# Substitutions in a minibinder against an Aquificota conserved domain protein

The surface that this binder covered lay mostly on the strands of a small conserved domain protein from Aquificota. It combined a hydrophobic patch, exposed backbone groups and a scattering of charged side chains.

Target sequence: MEIKVKYRGKEQVLRFDKEKVTASDILKALGLSSEHAFVAKNGEIASEDEIISPEDSIKVVNAISGG

Starting binder, 94 residues: GEVKEKNFPSPSPSKAIGKMVIKDDKYENIYIFLYKGNILLVTLELKDGGSKSFVALVRLEKSGRLELLAASNVELAEEIVSKHPDEIKKLILQ

Modelled complex:
Amino acid sequence: MEIKVKYRGKEQVLRFDKEKVTASDILKALGLSSEHAFVAKNGEIASEDEIISPEDSIKVVNAISGG
Amino acid sequence: GEVKEKNFPSPSPSKAIGKMVIKDDKYENIYIFLYKGNILLVTLELKDGGSKSFVALVRLEKSGRLELLAASNVELAEEIVSKHPDEIKKLILQ
Repeated sequence: MEIKVKYRGKEQVLRFDKEKVTASDILKALGLSSEHAFVAKNGEIASEDEIISPEDSIKVVNAISGG
Repeated sequence: GEVKEKNFPSPSPSKAIGKMVIKDDKYENIYIFLYKGNILLVTLELKDGGSKSFVALVRLEKSGRLELLAASNVELAEEIVSKHPDEIKKLILQ
């Protein structure tokens, strides 16, 4: 499964060798943690367990900057 | 005048008890996460794809007035709370 994501204003394609891809999987593939980042799916904040499909509009956002 | 203190502990988006997105003419998106004790994590998505974040402590008075008590970035917190008080109230009350 291929998922197109927008991160820091740039698009990239992530490849997953499974049928159920979660928001957490997206973050891990970018080297990010749900402790510090989140996925916006079709303009709404996705929980880490939310299922992502190739048709979704996906943004990844860093939520926490240091102190 | 109102007394405001900076708050440096940043809670995780994954542990929020409430979430919302606000559309704004200045920011691409405003993402707000709610935590126990009316702590907010606010992430401002910039038009160029960057982001800024702050943490704020707010209080919703019985009168319906939303009060900013403290923030890690007071200028940004005042901007967001003053511009979007009704949306933040809805998040707190859900």

All structures and outcomes here were computed, with predicted complexes judged at their interfaces, and none was measured.

At the start, binder Y31 and F33 lay against target F38 and I45. Binder T43, S51 and S53 hydrogen-bonded to the target backbone at N62 and A63, while binder E28 and E45 paired with target K59. Each variant was made from the best design so far, called the reference, and compared with it. Substitutions always refer to the binder.

## 1. K19W and F33I

Carrying K19W and F33I, the binder was predicted to bind far worse than the reference. On strand 1, tryptophan touched target I45 as lysine had. On strand 2, phenylalanine had reached target F38 and I45, but isoleucine reached only F38. The smaller side chain may have left the patch underfilled, although the tryptophan could share the blame.

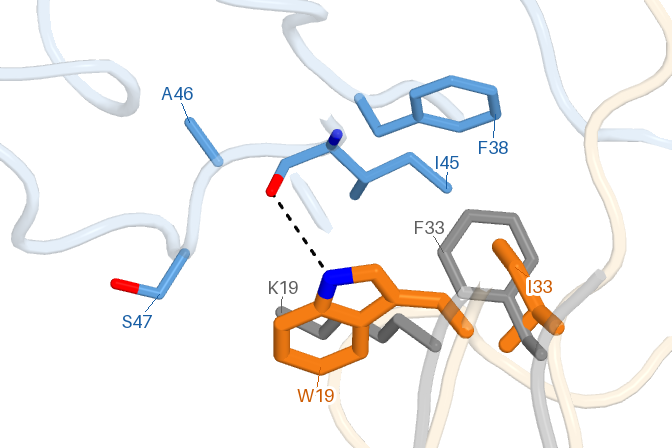
K19W and F33I near target F38 and I45, with old side chains gray, new ones orange and target residues blue. Only one of the repeated predictions is pictured each time, with dashes for its possible hydrogen bonds; the discussion ignores those that don't recur across predictions.

## 2. E28R and D48M

E28R with D48M had a strongly unfavorable effect on predicted binding. Binder E28 had formed a salt bridge with target K59, and loop residue D48 had grazed target G9. The variant could not be placed reliably on the target, so its contacts were unknown. Repulsion between arginine and K59 was one plausible cause.

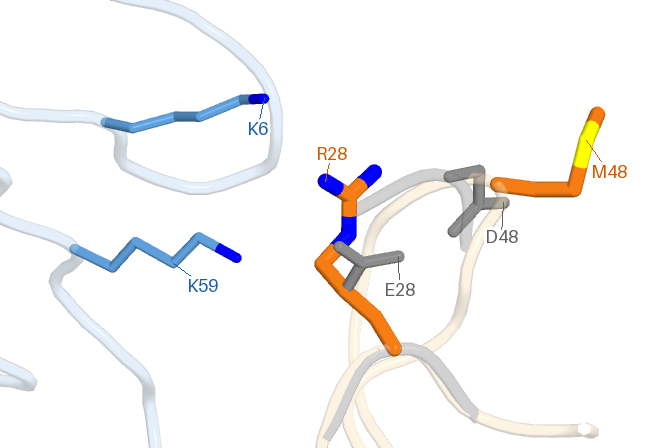
E28R and D48M, overlaid on the earlier pose, near target K6 and K59.

## 3. F8Y, K19F and E28D

In the variant with F8Y, K19F and E28D, the modelled interaction was preserved. Loop position 8 made no lasting contact either way, and phenylalanine replaced lysine against target I45. The shorter aspartate lost the bridge to target K59, while binder S51 and S53 gained hydrogen bonds to target S65. The bridge was perhaps dispensable, or its loss offset. The reference stayed unchanged.

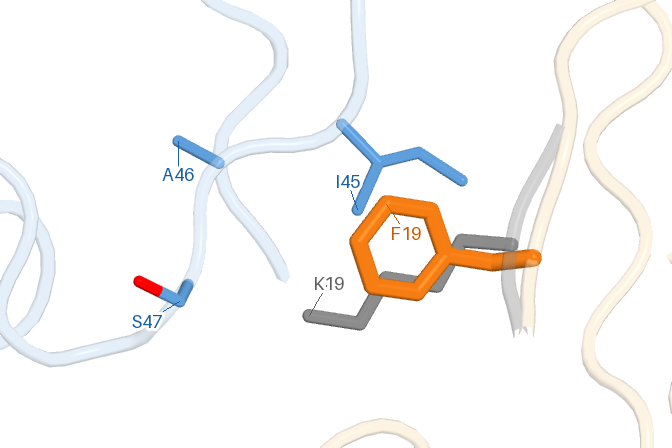
K19F beside target I45, A46 and S47.

## 4. S10T, M20I and V21T

Versus the reference, S10T with M20I and V21T was predicted to bind better. Loop position 10 still touched target I64, and position 20 still only brushed target I45. Threonine at 21 traded valine's packing against target E44 and I45 for a hydrogen bond to the backbone of target G43. Isoleucine and threonine, both β-branched, may also have steadied strand 1, but no substitution could be credited alone. All three were carried forward.

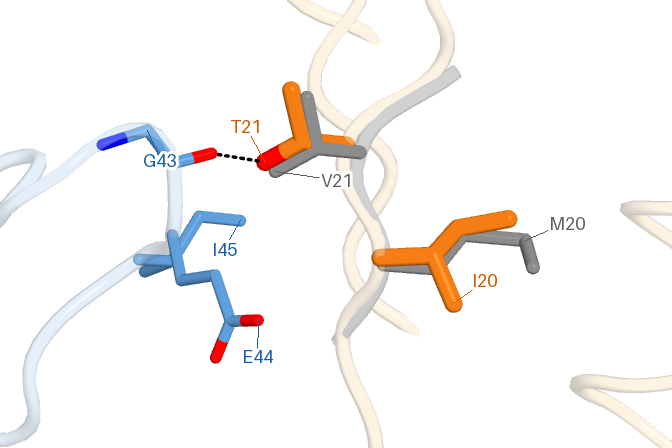
V21T and M20I beside target G43, E44 and I45.

## 5. K19R, I20Y and Y31T

With K19R, I20Y and Y31T, the binder was expected to bind far worse, and no dependable pose emerged. Binder K19 and I20 had met only target I45, whereas Y31 on strand 2 had spanned target F38, A40, I45 and V61. Threonine was probably too short to cover that patch.

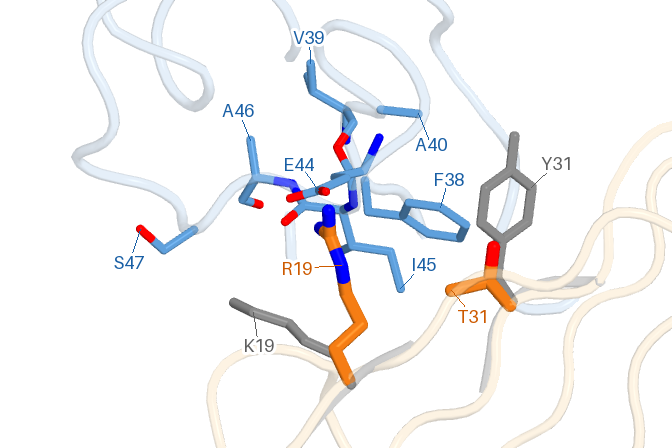
Y31T and K19R, overlaid on the earlier pose, near target F38, A40 and I45.

## 6. I20M and E78R

The computed effect of I20M with E78R was very unfavorable, and the binder's placement became uncertain. Binder I20 had only skimmed target I45, and E78 in the helix had no persistent target contact. Methionine at 20 had been tolerated in the starting design. The contacts did not explain this result.

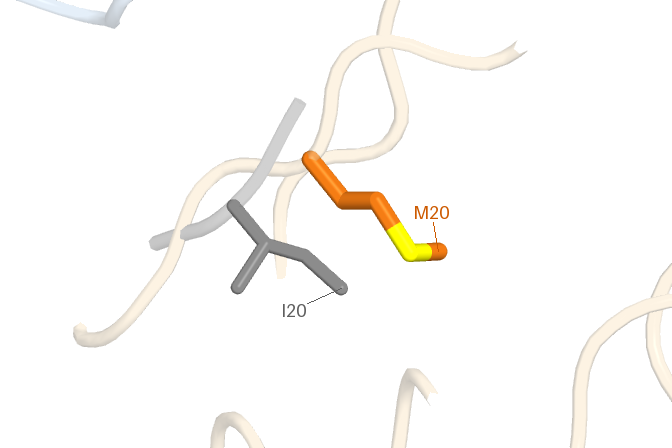
I20M, overlaid on the earlier pose, with no target residue close enough to draw.

## 7. T21M and I32L

In the T21M and I32L variant, the predicted interaction held about level. Methionine rested against target G43 in place of threonine's hydrogen bond, and position 32 remained marginal to target I45. Binder S14 lost its hydrogen bond to target E48. Position 21 apparently did not need a hydroxyl. Neither substitution was kept.

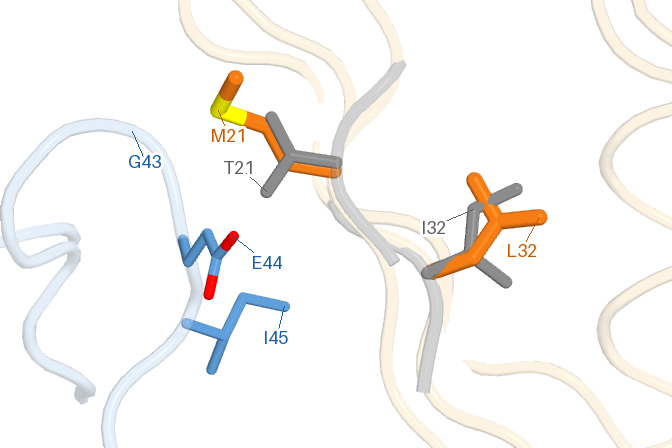
T21M and I32L near target G43, E44 and I45.

## 8. Y31L and F33L

Against the reference, Y31L with F33L bound far worse in the prediction. Both leucines touched target F38 and I45, but position 31 no longer reached target A40 or V61. Binder T10 and P13 found new contacts, while S14 lost target E48 and E28 lost target K59. Hydrophobicity alone seemed insufficient, perhaps because leucine lacks the reach and flat face of a ring.

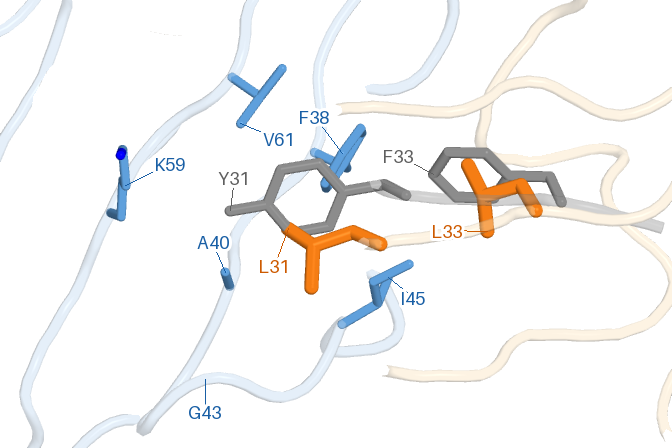
Y31L and F33L against target F38, A40, I45 and V61.

## 9. Y31R, K52S and S53Q

Carrying Y31R, K52S and S53Q, the binder was modelled as binding far worse and had no trustworthy pose. On strand 4, K52 had touched target G67, and S53 had hydrogen-bonded to the backbone of target A63 and S65. Glutamine may have been too long for those bonds, and arginine brought a charge to the hydrophobic patch that Y31 had covered.

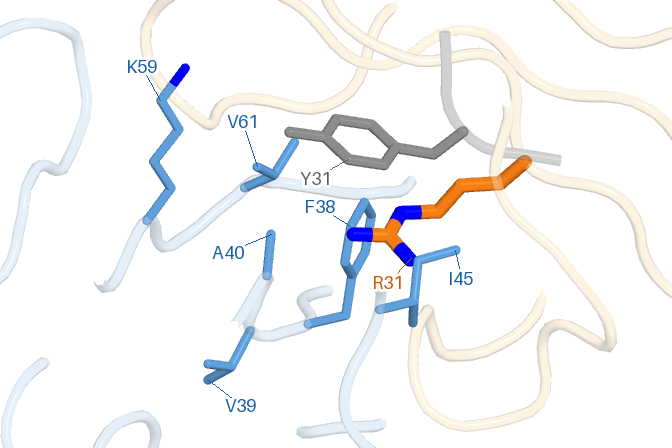
Y31R, overlaid on the earlier pose, near target F38, I45 and V61.

## 10. P13V and L41I

P13V with L41I was unfavorable for predicted binding. The loop proline had touched target E35, F38 and A63. Valine kept only E35, adding a backbone hydrogen bond that proline, lacking an amide hydrogen, could not donate. Position 41 on strand 3 still just grazed target A63. Binder S12 and S14 lost hydrogen bonds to target S34 and E48, suggesting that proline had helped shape the loop.

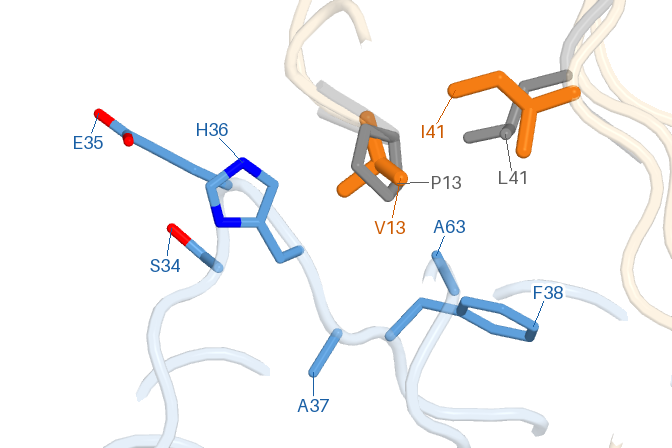
P13V and L41I near target E35, F38 and A63.

## 11. T21V and G50E

In the T21V and G50E variant, the modelled interaction was strengthened. Valine gave up the hydrogen bond to target G43 and again nestled against target E44 and I45. On strand 4, where glycine had made no stable contact, glutamate lay along target R8 and formed a salt bridge with it. Binder S14 lost contact with target E48. The new charge pair was a likely contributor, though it was not tested alone. This variant became the reference.

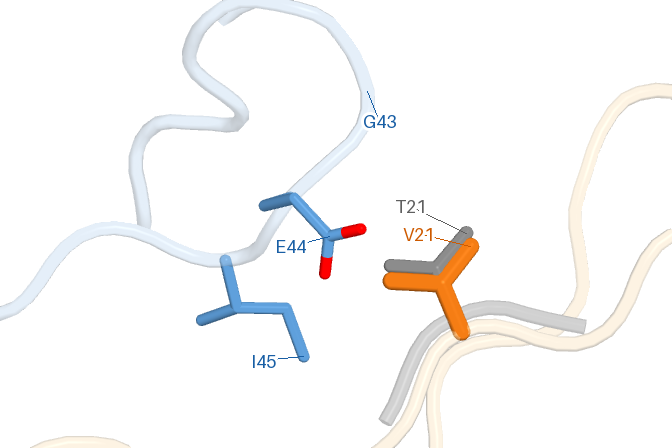
T21V beside target G43, E44 and I45.

## 12. L41R and E50I

Versus the new reference, L41R with E50I was predicted to bind far worse. Isoleucine lost the contact and salt bridge with target R8. Where leucine had brushed target A63, arginine leaned on target H36 and hydrogen-bonded to the backbone there and at E35. Binder T10, S12 and P13 each lost a contact, so the long side chain may have displaced their loop.

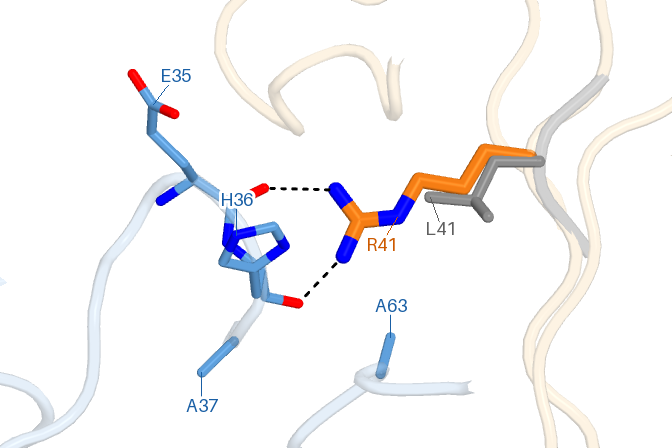
L41R near target E35, H36, A37 and A63.

## 13. E45K and S51L

With E45K and S51L, the binder was expected to bind much worse, and its pose was unresolved. Lysine put a like charge where E45, on strand 3, had paired with target K59. Leucine removed the hydroxyl at 51, where serine had bonded to the backbone of target N62. Either change might have been enough.

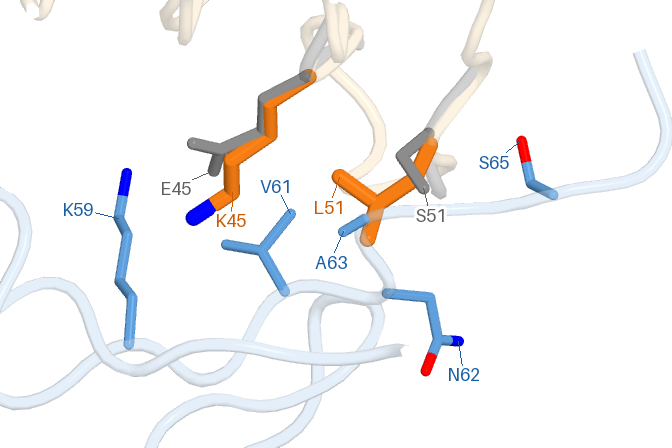
S51L and E45K, overlaid on the earlier pose, near target K59 and N62.

## 14. V21A and S51L

The predicted effect of V21A with S51L was strongly unfavorable, with no credible placement. Alanine offered less surface than valine had presented to target E44 and I45. This variant and the previous one shared leucine in place of the serine that bonded to target N62, casting suspicion on S51L without isolating it.

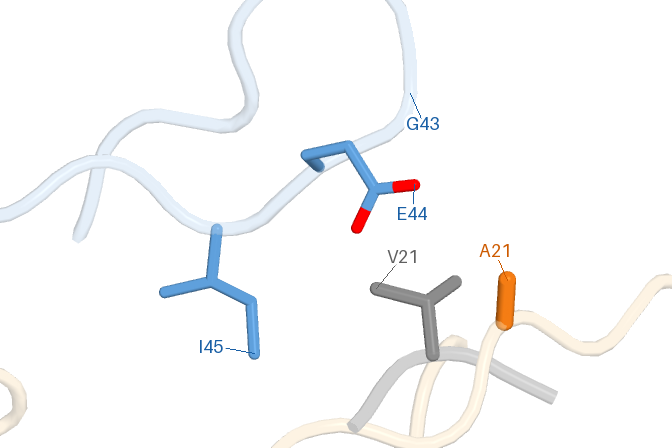
V21A, overlaid on the earlier pose, beside target G43, E44 and I45.

## 15. E45A, E50A and S51D

In the variant with E45A, E50A and S51D, the computed interaction was greatly weakened and the pose became unreliable. The alanines removed the acids that had paired with target K59 and R8. Aspartate, unlike serine, normally cannot donate a hydrogen bond, which may have mattered at the backbone of target N62.

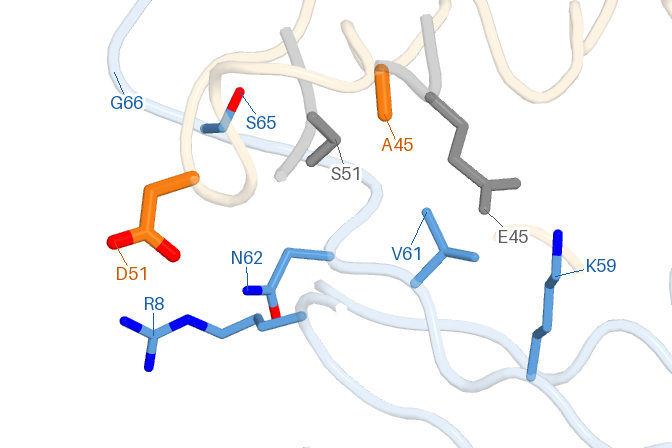
S51D and E45A, overlaid on the earlier pose, near target R8, K59 and N62.

## 16. Y31K and S51P

Relative to the reference, Y31K with S51P was predicted to bind far worse, without a convincing pose. Lysine replaced the ring over target F38 and its neighbors with a flexible, charged chain. Proline removed the hydroxyl near target N62 and may also have distorted strand 4.

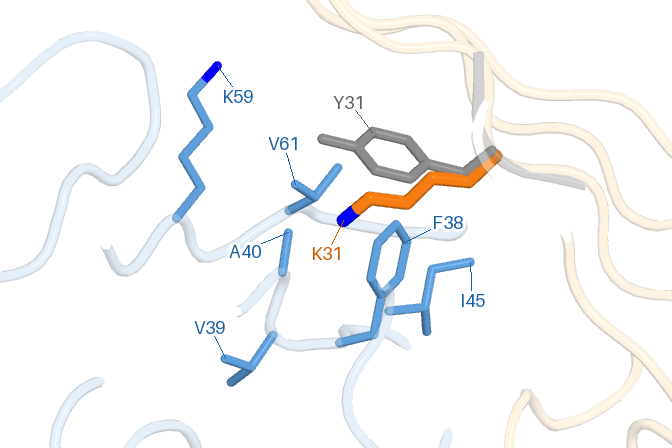
Y31K, overlaid on the earlier pose, near target F38, I45 and V61.

## 17. S12G, Y31W and S51K

Carrying S12G, Y31W and S51K, the binder was modelled as binding far worse, in no well-defined position. Binder S12 had touched target E35 and bonded to the backbone of target S34, and glycine left it without a side chain. Lysine was much longer than the serine facing target N62. With these changes alongside, it was unclear whether tryptophan could replace tyrosine on the patch.

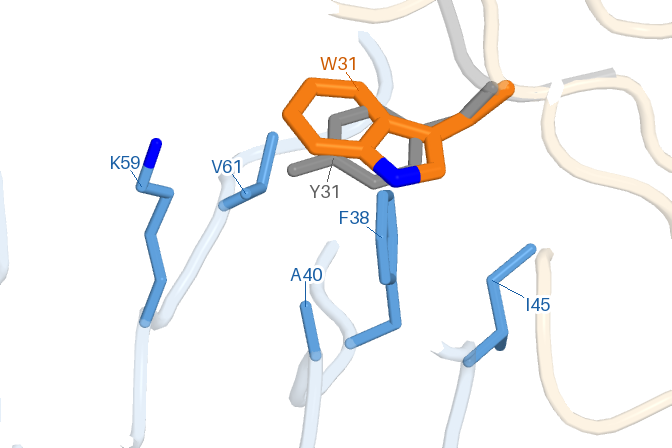
Y31W near target F38, A40, I45 and V61.

## 18. S12A, Y31N and E45D

S12A with Y31N and E45D was highly unfavorable for predicted binding, and no firm pose was found. Alanine lacked the hydroxyl for target S34, and asparagine was small and polar for the patch around target F38. Aspartate kept the charge but may have fallen short of target K59.

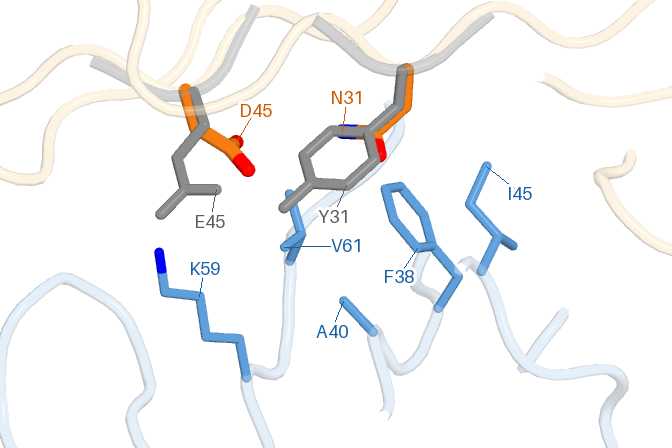
Y31N and E45D, overlaid on the earlier pose, near target F38, I45 and K59.

## 19. I20M, E28I and G49L

In the variant with I20M, E28I and G49L, the predicted interaction was much weakened and the placement doubtful. Binder I20 had only grazed target I45, and G49 had skirted target R8 and G9. Isoleucine removed a bridge to target K59, but variant 3 had tolerated that loss. Leucine might instead have strained the start of strand 4, though the contacts did not settle this.

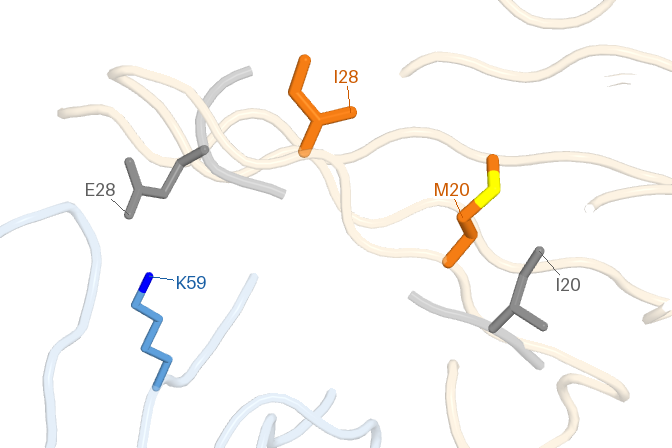
E28I and I20M, overlaid on the earlier pose, near target K59.

## What this target wants from a binder

The best design was variant 11, which differed from the start by S10T, M20I and G50E. It was predicted to bind far better than the starting design, with a confidently modelled interface.

Final binder: GEVKEKNFPTPSPSKAIGKIVIKDDKYENIYIFLYKGNILLVTLELKDGESKSFVALVRLEKSGRLELLAASNVELAEEIVSKHPDEIKKLILQ

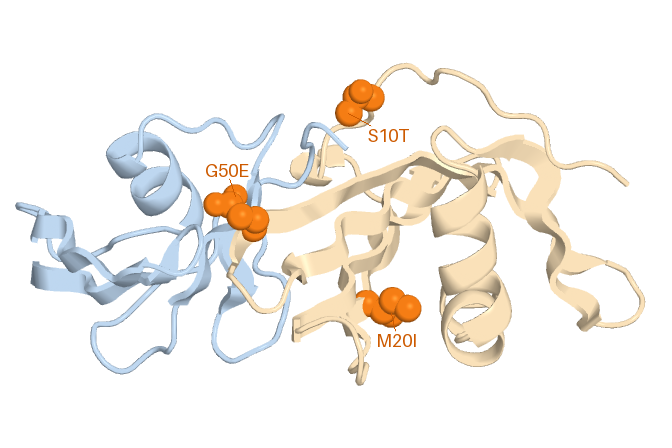
The final complex, with the target pale blue, the binder pale orange and side chains that differ from the start as orange spheres.

Because substitutions always came in groups, preferences at single positions remained inferences. The predictions favored aromatic cover for the target's hydrophobic patch, with binder Y31 across F38, A40, I45 and V61, and binder F33 beside it. Nearby, binder position 21 accepted valine, threonine or methionine.

They also favored small hydroxyl side chains against the target backbone: binder S51 at N62, T43 at A63, S53 at A63 and S65, and S12 at S34. Binder P13 appeared to seat its loop against target F38 and A63. Glutamates suited the target's basic residues, with binder E50 facing R8 and binder E45 and, less critically, E28 facing K59.

The predictions argued against smaller or charged replacements for the aromatic pair, against replacing binder S51 or P13, and against positive charges opposite target K59.